# Binder design against a DUF934 domain-containing protein

The target is a DUF934 domain-containing protein from a Rhodospirillales bacterium.

Target sequence: MPLLRNGHIALDQWVAVGDDEALPEDAPIIVSLARWQTERGKLVDEYRQIGIRLKGGDQASDIANDLPYFDLIAIEFASVADGRGYSTARLLRGRHDFTGELRAVGHIIRDVFPFLHRCGFDAVETRNERDAKAWRESVGAIKITYQPATDKRLPTTVLRHLSNAVAAE

Starting minibinder sequence: NVIEKLEELFEEFYEELEESLENFFKNMKRLLKKLAKKAASGGGGGKSTLKSMIRTIKRFIEWLAYFVDYFVDEVEEILEKAQ

Here is the predicted structure of the unmutated complex.
Amino acid sequence: MPLLRNGHIALDQWVAVGDDEALPEDAPIIVSLARWQTERGKLVDEYRQIGIRLKGGDQASDIANDLPYFDLIAIEFASVADGRGYSTARLLRGRHDFTGELRAVGHIIRDVFPFLHRCGFDAVETRNERDAKAWRESVGAIKITYQPATDKRLPTTVLRHLSNAVAAE
Amino acid sequence: NVIEKLEELFEEFYEELEESLENFFKNMKRLLKKLAKKAASGGGGGKSTLKSMIRTIKRFIEWLAYFVDYFVDEVEEILEKAQ
């Protein structure tokens, strides 16, 4: 599955491991919350980068105390209509100050790319390499709307939806 | 403006290149430390870590080739639209 970040195909060296799959010996791994909760001691005891996969029912509070262990959080969207992942992402970035990679996976369509970026996702797993251009255009549209002075005349709710970039610099 | 589009493209492309390189080097450093630890303890298993390092390098090279091709295509598209 191609990984999109910064509007381009990104290098992905992470291995998503199913709950019943053997852990790869020397790779960065992404495991489910359930597997983390039952195998934490085994997972932490090795020279290994650890990421966690959250499903729609998993909450940011379920991993808040463990965030320092994770270089990556993947949020799985079980269907296009499942909106729970957006709220989880906002809490991880805002309330819990997670600074690692926040990745959207599962049933994702390019129409939601601007909203994913606004919610704090910096990477999207996609089925189609051509989606990189759509991701890039969606991020670029947010930048354009955020920058021009004429954006001050747009409805505030539209501007807030499109312009979620940190006021960093 | 063509120049502004190219500047945005180069900046975003450089940002992803830098981030992907950083991740690659972090992974390679981790594997090198693991290999050194296995060698110091006299244990087997160094061969599997070497295989993992080779696989990591191959994946990086494959990604880089694709990444450069994608960048060139984007530059060409911007320049064609400027005609």

All complexes described here are computational models, so every binding outcome is a prediction rather than a measurement.

## 1. W63F

W63F, in the binder's second helix, is expected to enhance affinity. Trp63 hydrogen-bonds to the backbone of target Ile9 and rests against Ala10 and Leu11. Phenylalanine gives up that bond but touches all three residues, suggesting that nonpolar fit matters more here. This variant becomes the running best.

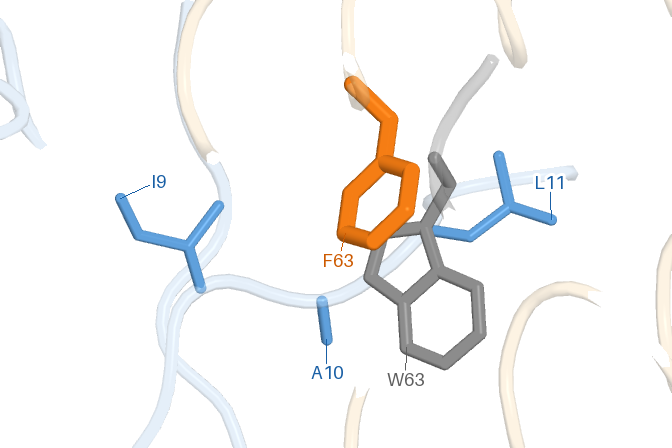
W63F beside target Ile9, Ala10 and Leu11, with the old side chain gray, the new one orange and target residues blue. Throughout, dashed lines are the polar contacts of just the one model drawn; only those that persist from model to model count as bonds in the text.

## 2. K34Q

K34Q, in the first helix, is expected to reduce affinity. Glutamine still touches target Asp26 but, being neutral, cannot keep the lysine's salt bridge, which probably explains the loss. Lys34 stays.

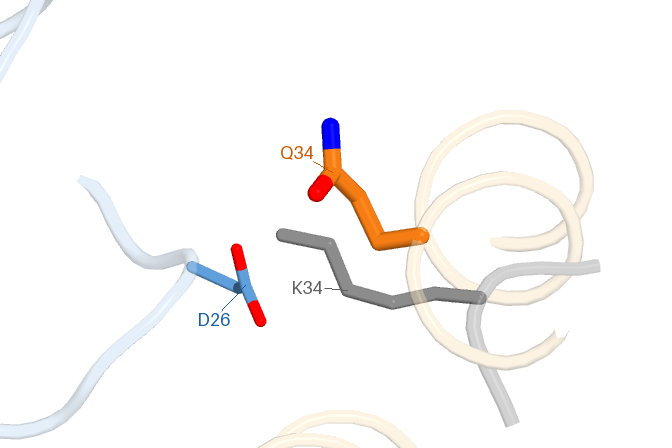
K34Q beside target Asp26.

## 3. S20N, G45S, S52T and T56Q

Together, S20N, G45S, S52T and T56Q are expected to enhance affinity greatly. In the first helix, Asn20 adds a hydrogen bond to the backbone of target Leu11. In the second, Gln56 lies against target Gln13 and bonds to its backbone, where the shorter threonine scarcely reached. Thr52 retains a bond to the target's Glu25 backbone while shifting its packing from Asp26 to Ala27. Loop position 45 makes no lasting contact either way.

The new backbone bonds are plausible contributors, though no edit is isolated. All four enter the running best.

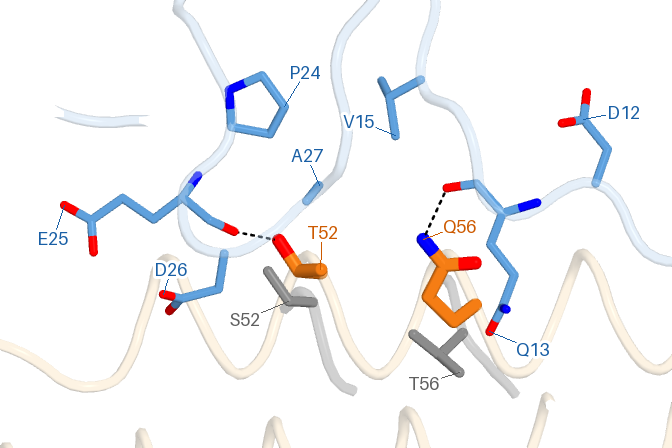
S52T and T56Q near target Gln13, Glu25, Asp26 and Ala27.

## 4. R59F

A large reduction in affinity is expected from R59F, in the second helix. Arg59 donates hydrogen bonds to the backbone of target Asp12 and Trp14. Phenylalanine cannot do so and only grazes target Leu11 and Asp12. The binder also shifts, losing contacts with target Met1 and Gln13, so the arginine appears to be an anchor. It is retained.

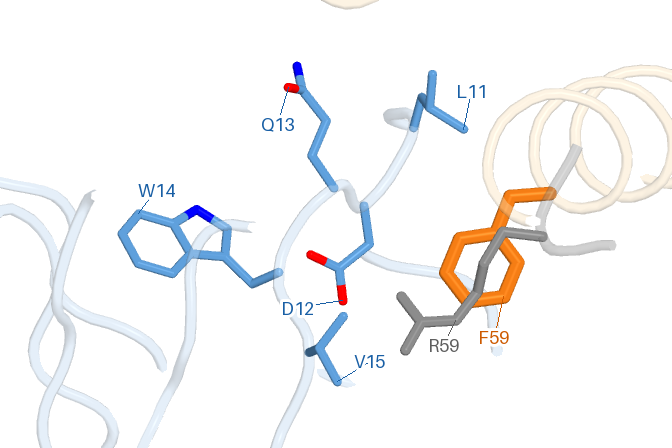
R59F beside target Leu11 through Val15.

## 5. E16V, Y66E and F67L

E16V, Y66E and F67L are expected to reduce affinity sharply and are discarded. Binder Tyr66 bonds to the target's Met1 backbone and lies against Met1, Pro2 and Glu129. Glutamate keeps none of these contacts and may be repelled by Glu129. Val16 loses a hydrogen bond to target His8, while position 67 remains marginal to target Ile9. Removing the tyrosine is the likeliest cause, although it is not tested alone.

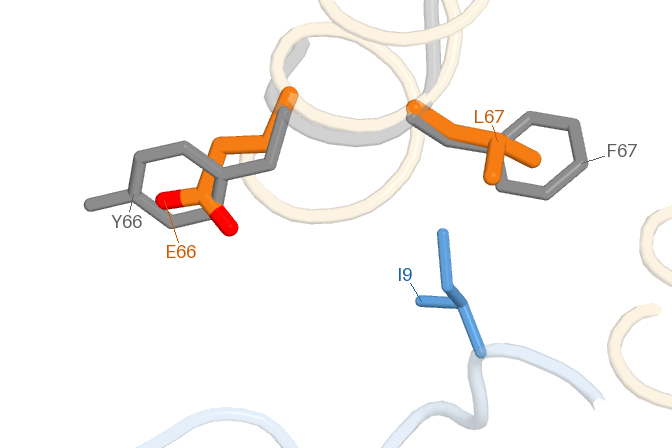
Y66E and F67L near target Ile9, with the old binder superimposed on the new pose.

## 6. E12K, E16A, N20L and R59K

With E12K, E16A, N20L and R59K, expected affinity falls steeply. No reliable binding arrangement emerges, so the new contacts are unknown. The edits remove the side chains that bond to target His8 (from Glu16) and the Leu11 backbone (from Asn20), shorten the donor at 59 and reverse a peripheral charge at 12. The responsible edit cannot be identified, and none is kept.

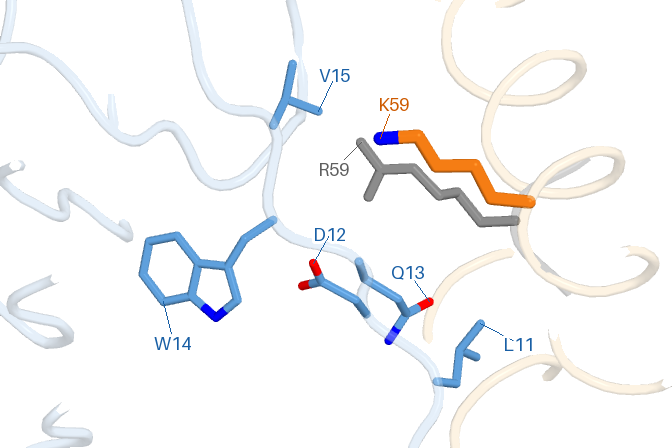
R59K near target Asp12 and Trp14, with the variant superimposed on the earlier pose.

## 7. N23L, D69S and E76K

The combination of N23L, D69S and E76K is expected to enhance affinity. In the first helix, Leu23 settles against target Leu11 and Gln13, whereas asparagine only brushed Gln13. In the second, Ser69 replaces a like-charge encounter with target Glu129 by a hydrogen bond. Position 76 has no persistent target contact. Added packing and relieved repulsion may both help, and all three edits join the running best.

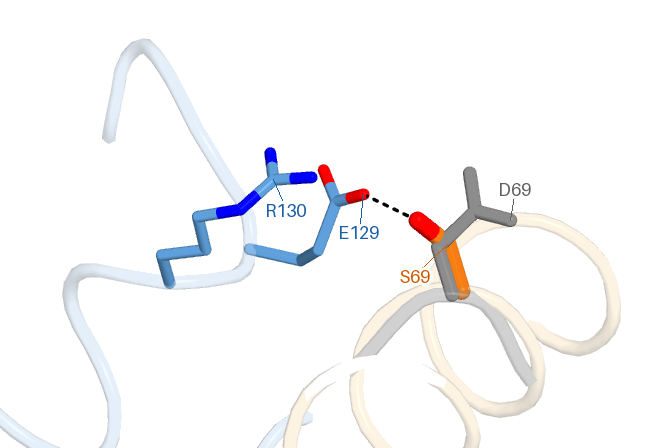
D69S beside target Glu129 and Arg130.

## 8. L23K, D73R, E74D and E77D

L23K, D73R, E74D and E77D are expected to reduce affinity substantially. Lys23 trades packing against target Leu11 for a backbone bond and brings positive charge near target Arg5. In the second helix, Arg73 pairs with target Glu129 but faces Arg130, formerly the aspartate's salt-bridge partner. The shortened acids at 74 and 77 both lose target Lys133, although Asp74 finds Arg136. The new pairings apparently fail to offset these losses and repulsions, and the running best stands.

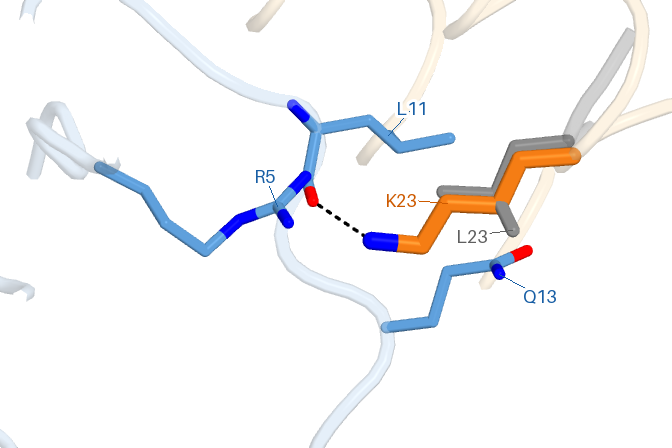
L23K among target Arg5, Leu11 and Gln13.

## 9. E12P, F24K and K38Q

Much lower affinity is expected for E12P, F24K and K38Q, all in the first helix, and they are dropped. The complex cannot be modeled with confidence. Proline may disrupt the helix, Lys24 replaces a ring that contacted target Leu11, and Gln38 lacks the charge that paired with target Glu25 and Asp26. Any of these could contribute.

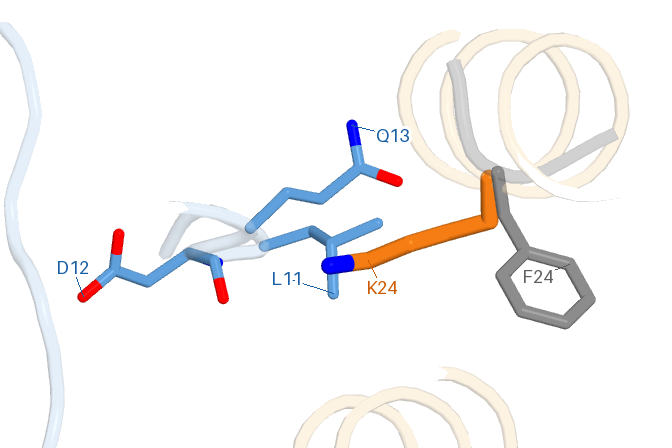
F24K near target Leu11, with the variant overlaid on the earlier pose.

## 10. E16N, R30F and K34R

E16N, R30F and K34R are expected to leave affinity essentially unchanged. Asn16 bonds to the target's Ile9 backbone instead of His8, and Phe30 exchanges a bond to the Asp26 backbone for packing against target Arg48. Arg34 preserves the salt bridge with Asp26, consistent with a preference for positive charge there. These first-helix edits are not carried forward.

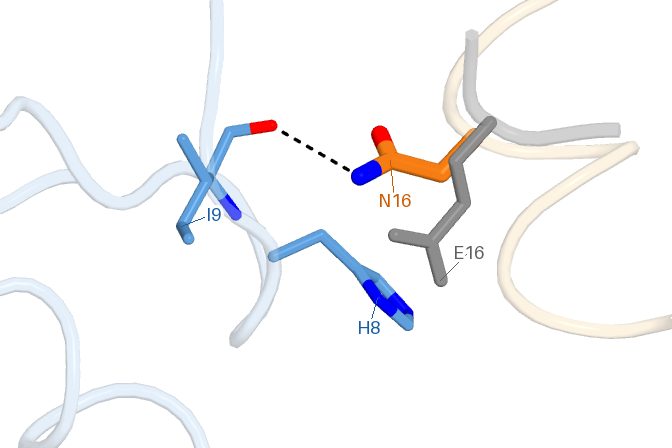
E16N beside target His8 and Ile9.

## 11. L23E, L31F and Y70K

A severe drop in affinity is expected with L23E, L31F and Y70K, which yield no dependable complex and are set aside. Binder Tyr70 contacts target Ile9, Glu129, Ala132 and Lys133 and hydrogen-bonds to Arg136. Lysine would remove that broad ring and put positive charge among basic residues. This is a plausible cause, but the edits also place a charge beside target Leu11 and more bulk against Asp26.

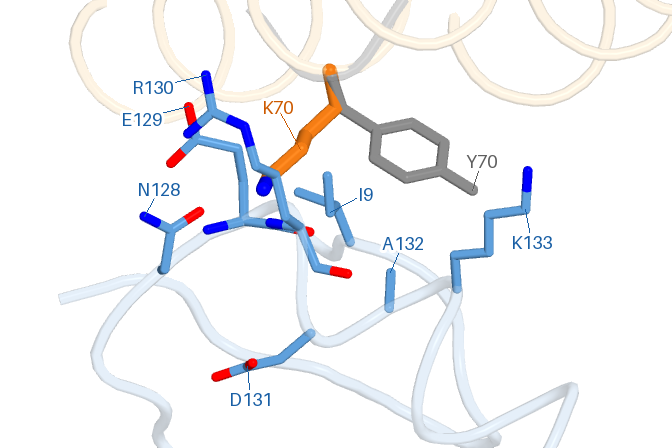
Y70K near target Ile9 and Asn128 through Lys133, with the variant overlaid on the earlier pose.

## 12. F24Y, K38N, R59F and E74Q

F24Y, K38N, R59F and E74Q are expected to reduce affinity markedly and are not adopted. The binder's placement is uncertain. R59F, already unfavorable alone, may suffice to explain the result. The other edits add a hydroxyl near target Leu11 and neutralize the binder's partners for target Glu25 and Asp26 (Lys38) and for Lys133 (Glu74).

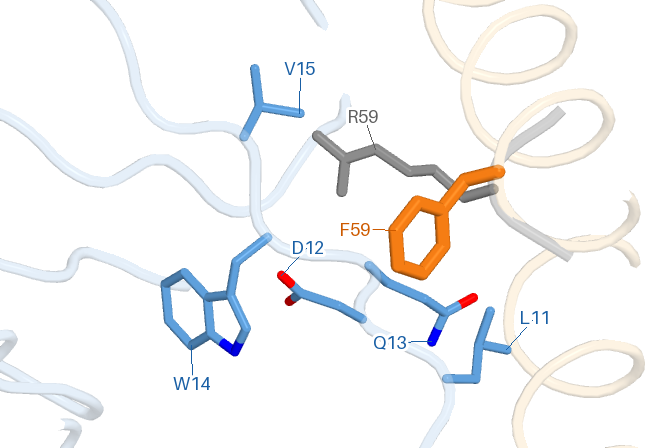
R59F near target Leu11 through Val15, with the variant placed on the earlier pose.

## 13. N27G, E74V and E77M

Expected affinity declines sharply with N27G, E74V and E77M. Gly27 loses the asparagine's hydrogen bond and packing with target Gln13 and may loosen the first helix. Nonpolar Val74 and Met77 abandon both salt bridges to target Lys133. Weakening two separate patches probably accounts for the decline, and the running best is unchanged.

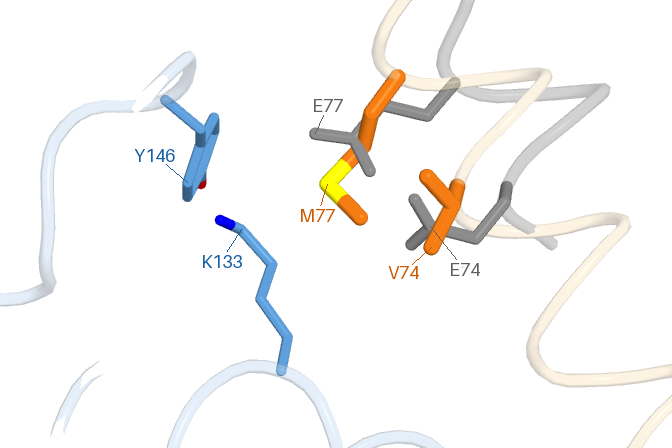
E74V and E77M near target Lys133 and Tyr146.

## 14. L23E, A39I, R59K and S69D

L23E, A39I, R59K and S69D are expected to have little net effect on affinity. Lys59 retains both bonds to the target's Asp12 and Trp14 backbone. Glu23 gives up packing but pairs with target Arg5 and bonds to Gln13, perhaps offsetting the renewed repulsion between Asp69 and target Glu129. Position 39 stays clear of the target.

No edit is kept, but their tolerance suggests that R59K and L23E do not alone explain variants 6 and 11, respectively.

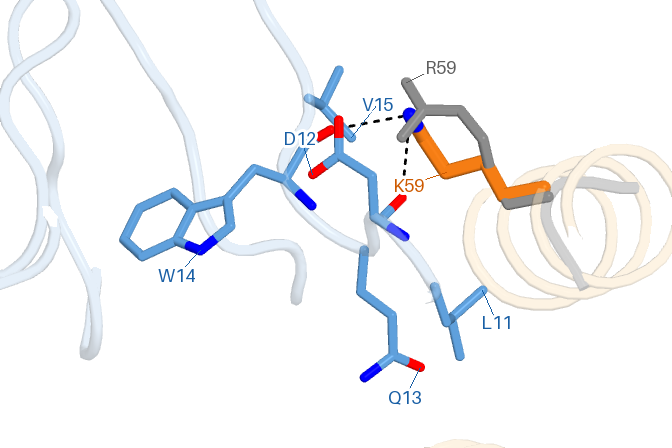
R59K beside target Asp12, Gln13 and Trp14.

## 15. L23A, K38L, R59M and F67M

L23A, K38L, R59M and F67M are expected to reduce affinity heavily and are rejected. No trustworthy arrangement is found. Like phenylalanine, methionine at 59 cannot donate side-chain bonds to the target backbone. Ala23 also offers less surface to target Leu11, and Leu38 cannot pair with Glu25 or Asp26, while position 67 had little contact to lose.

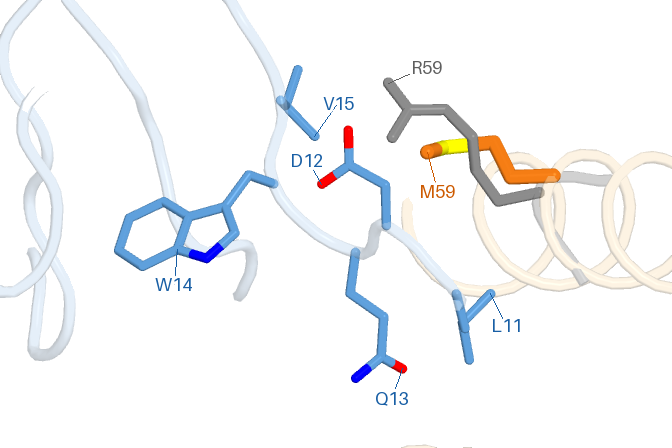
R59M near target Asp12 and Trp14, with the variant placed on the earlier pose.

## 16. E16L, R55D and S69Y

No appreciable change in affinity is expected from E16L, R55D and S69Y. Leu16 and Tyr69 still touch target His8 and Glu129, respectively, without their predecessors' hydrogen bonds. Asp55 largely withdraws from target Val15. New contacts, from binder Arg59 to Val15 and from Tyr70 to His8, may compensate. The lost bonds seem dispensable in this setting, but the running best remains.

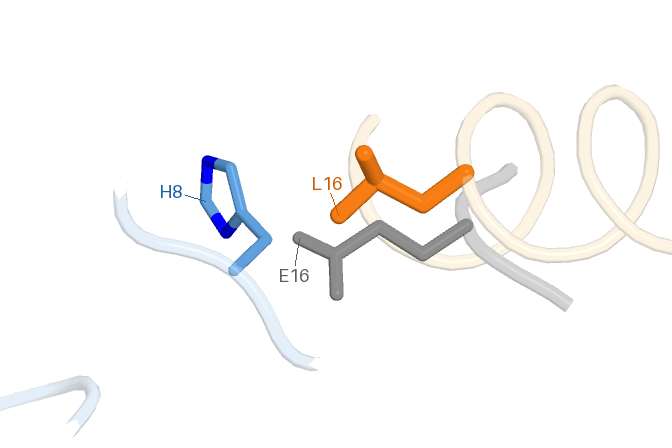
E16L beside target His8.

## 17. E12R, K34R and S48K

With E12R, K34R and S48K, expected affinity stays about level, and the edits are not retained. Arg34 again maintains the salt bridge to target Asp26, and Lys48 touches target Glu25 as serine did. Arg12 approaches the like-charged target Arg136, and binder Glu74 loses its bridge to Lys133. The contacts do not explain why these changes cost so little.

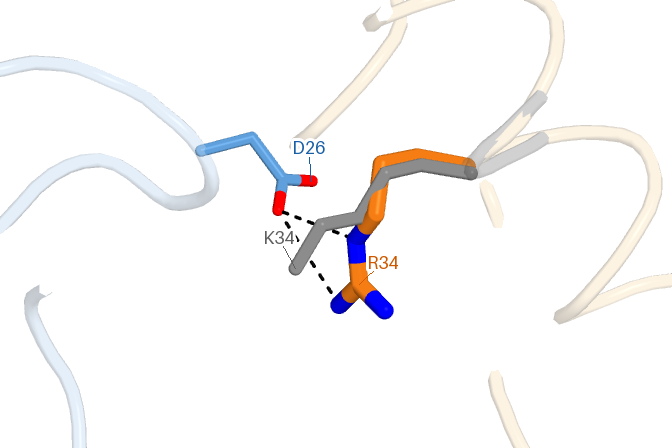
K34R beside target Asp26.

## What the predictions favor

The best design overall is variant 7, which carries S20N, N23L, G45S, S52T, T56Q, W63F, D69S and E76K. It is expected to bind much more strongly than the starting design, and its interface is modeled with confidence.

Final sequence: NVIEKLEELFEEFYEELEENLELFFKNMKRLLKKLAKKAASGGGSGKSTLKTMIRQIKRFIEFLAYFVSYFVDEVKEILEKAQ

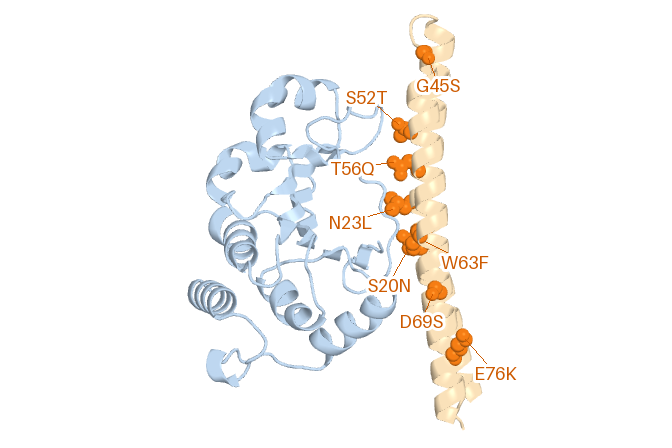
The final complex, with the target pale blue, the binder pale orange and side chains that differ from the start as orange spheres.

Single edits give the clearest guidance. The predictions favor phenylalanine over tryptophan at binder position 63, against target Ile9 through Leu11. They also favor a long, positively charged donor at 59 for the Asp12 and Trp14 backbone, and a positive charge at 34 for Asp26. Arginine or lysine appears to serve at both 59 and 34.

Combined edits suggest the rest. The target's Leu11 and Gln13 region suits the binder's amides Asn20, Asn27 and Gln56, with Phe24 and Leu23 supplying nonpolar contact. Binder Lys38 complements target Glu25 and Asp26. Tyr66 and Tyr70 bridge the target's N-terminal loop and its helix around Glu129, while Asp73, Glu74 and Glu77 meet target Arg130 and Lys133. Positions 16 and 69 appear more tolerant.

The models argue against nonpolar residues at 59 and a neutral residue at 34. More tentatively, they discourage charged replacements for Phe24, Tyr66 or Tyr70, proline within the first helix, and removing both acidic partners of target Lys133.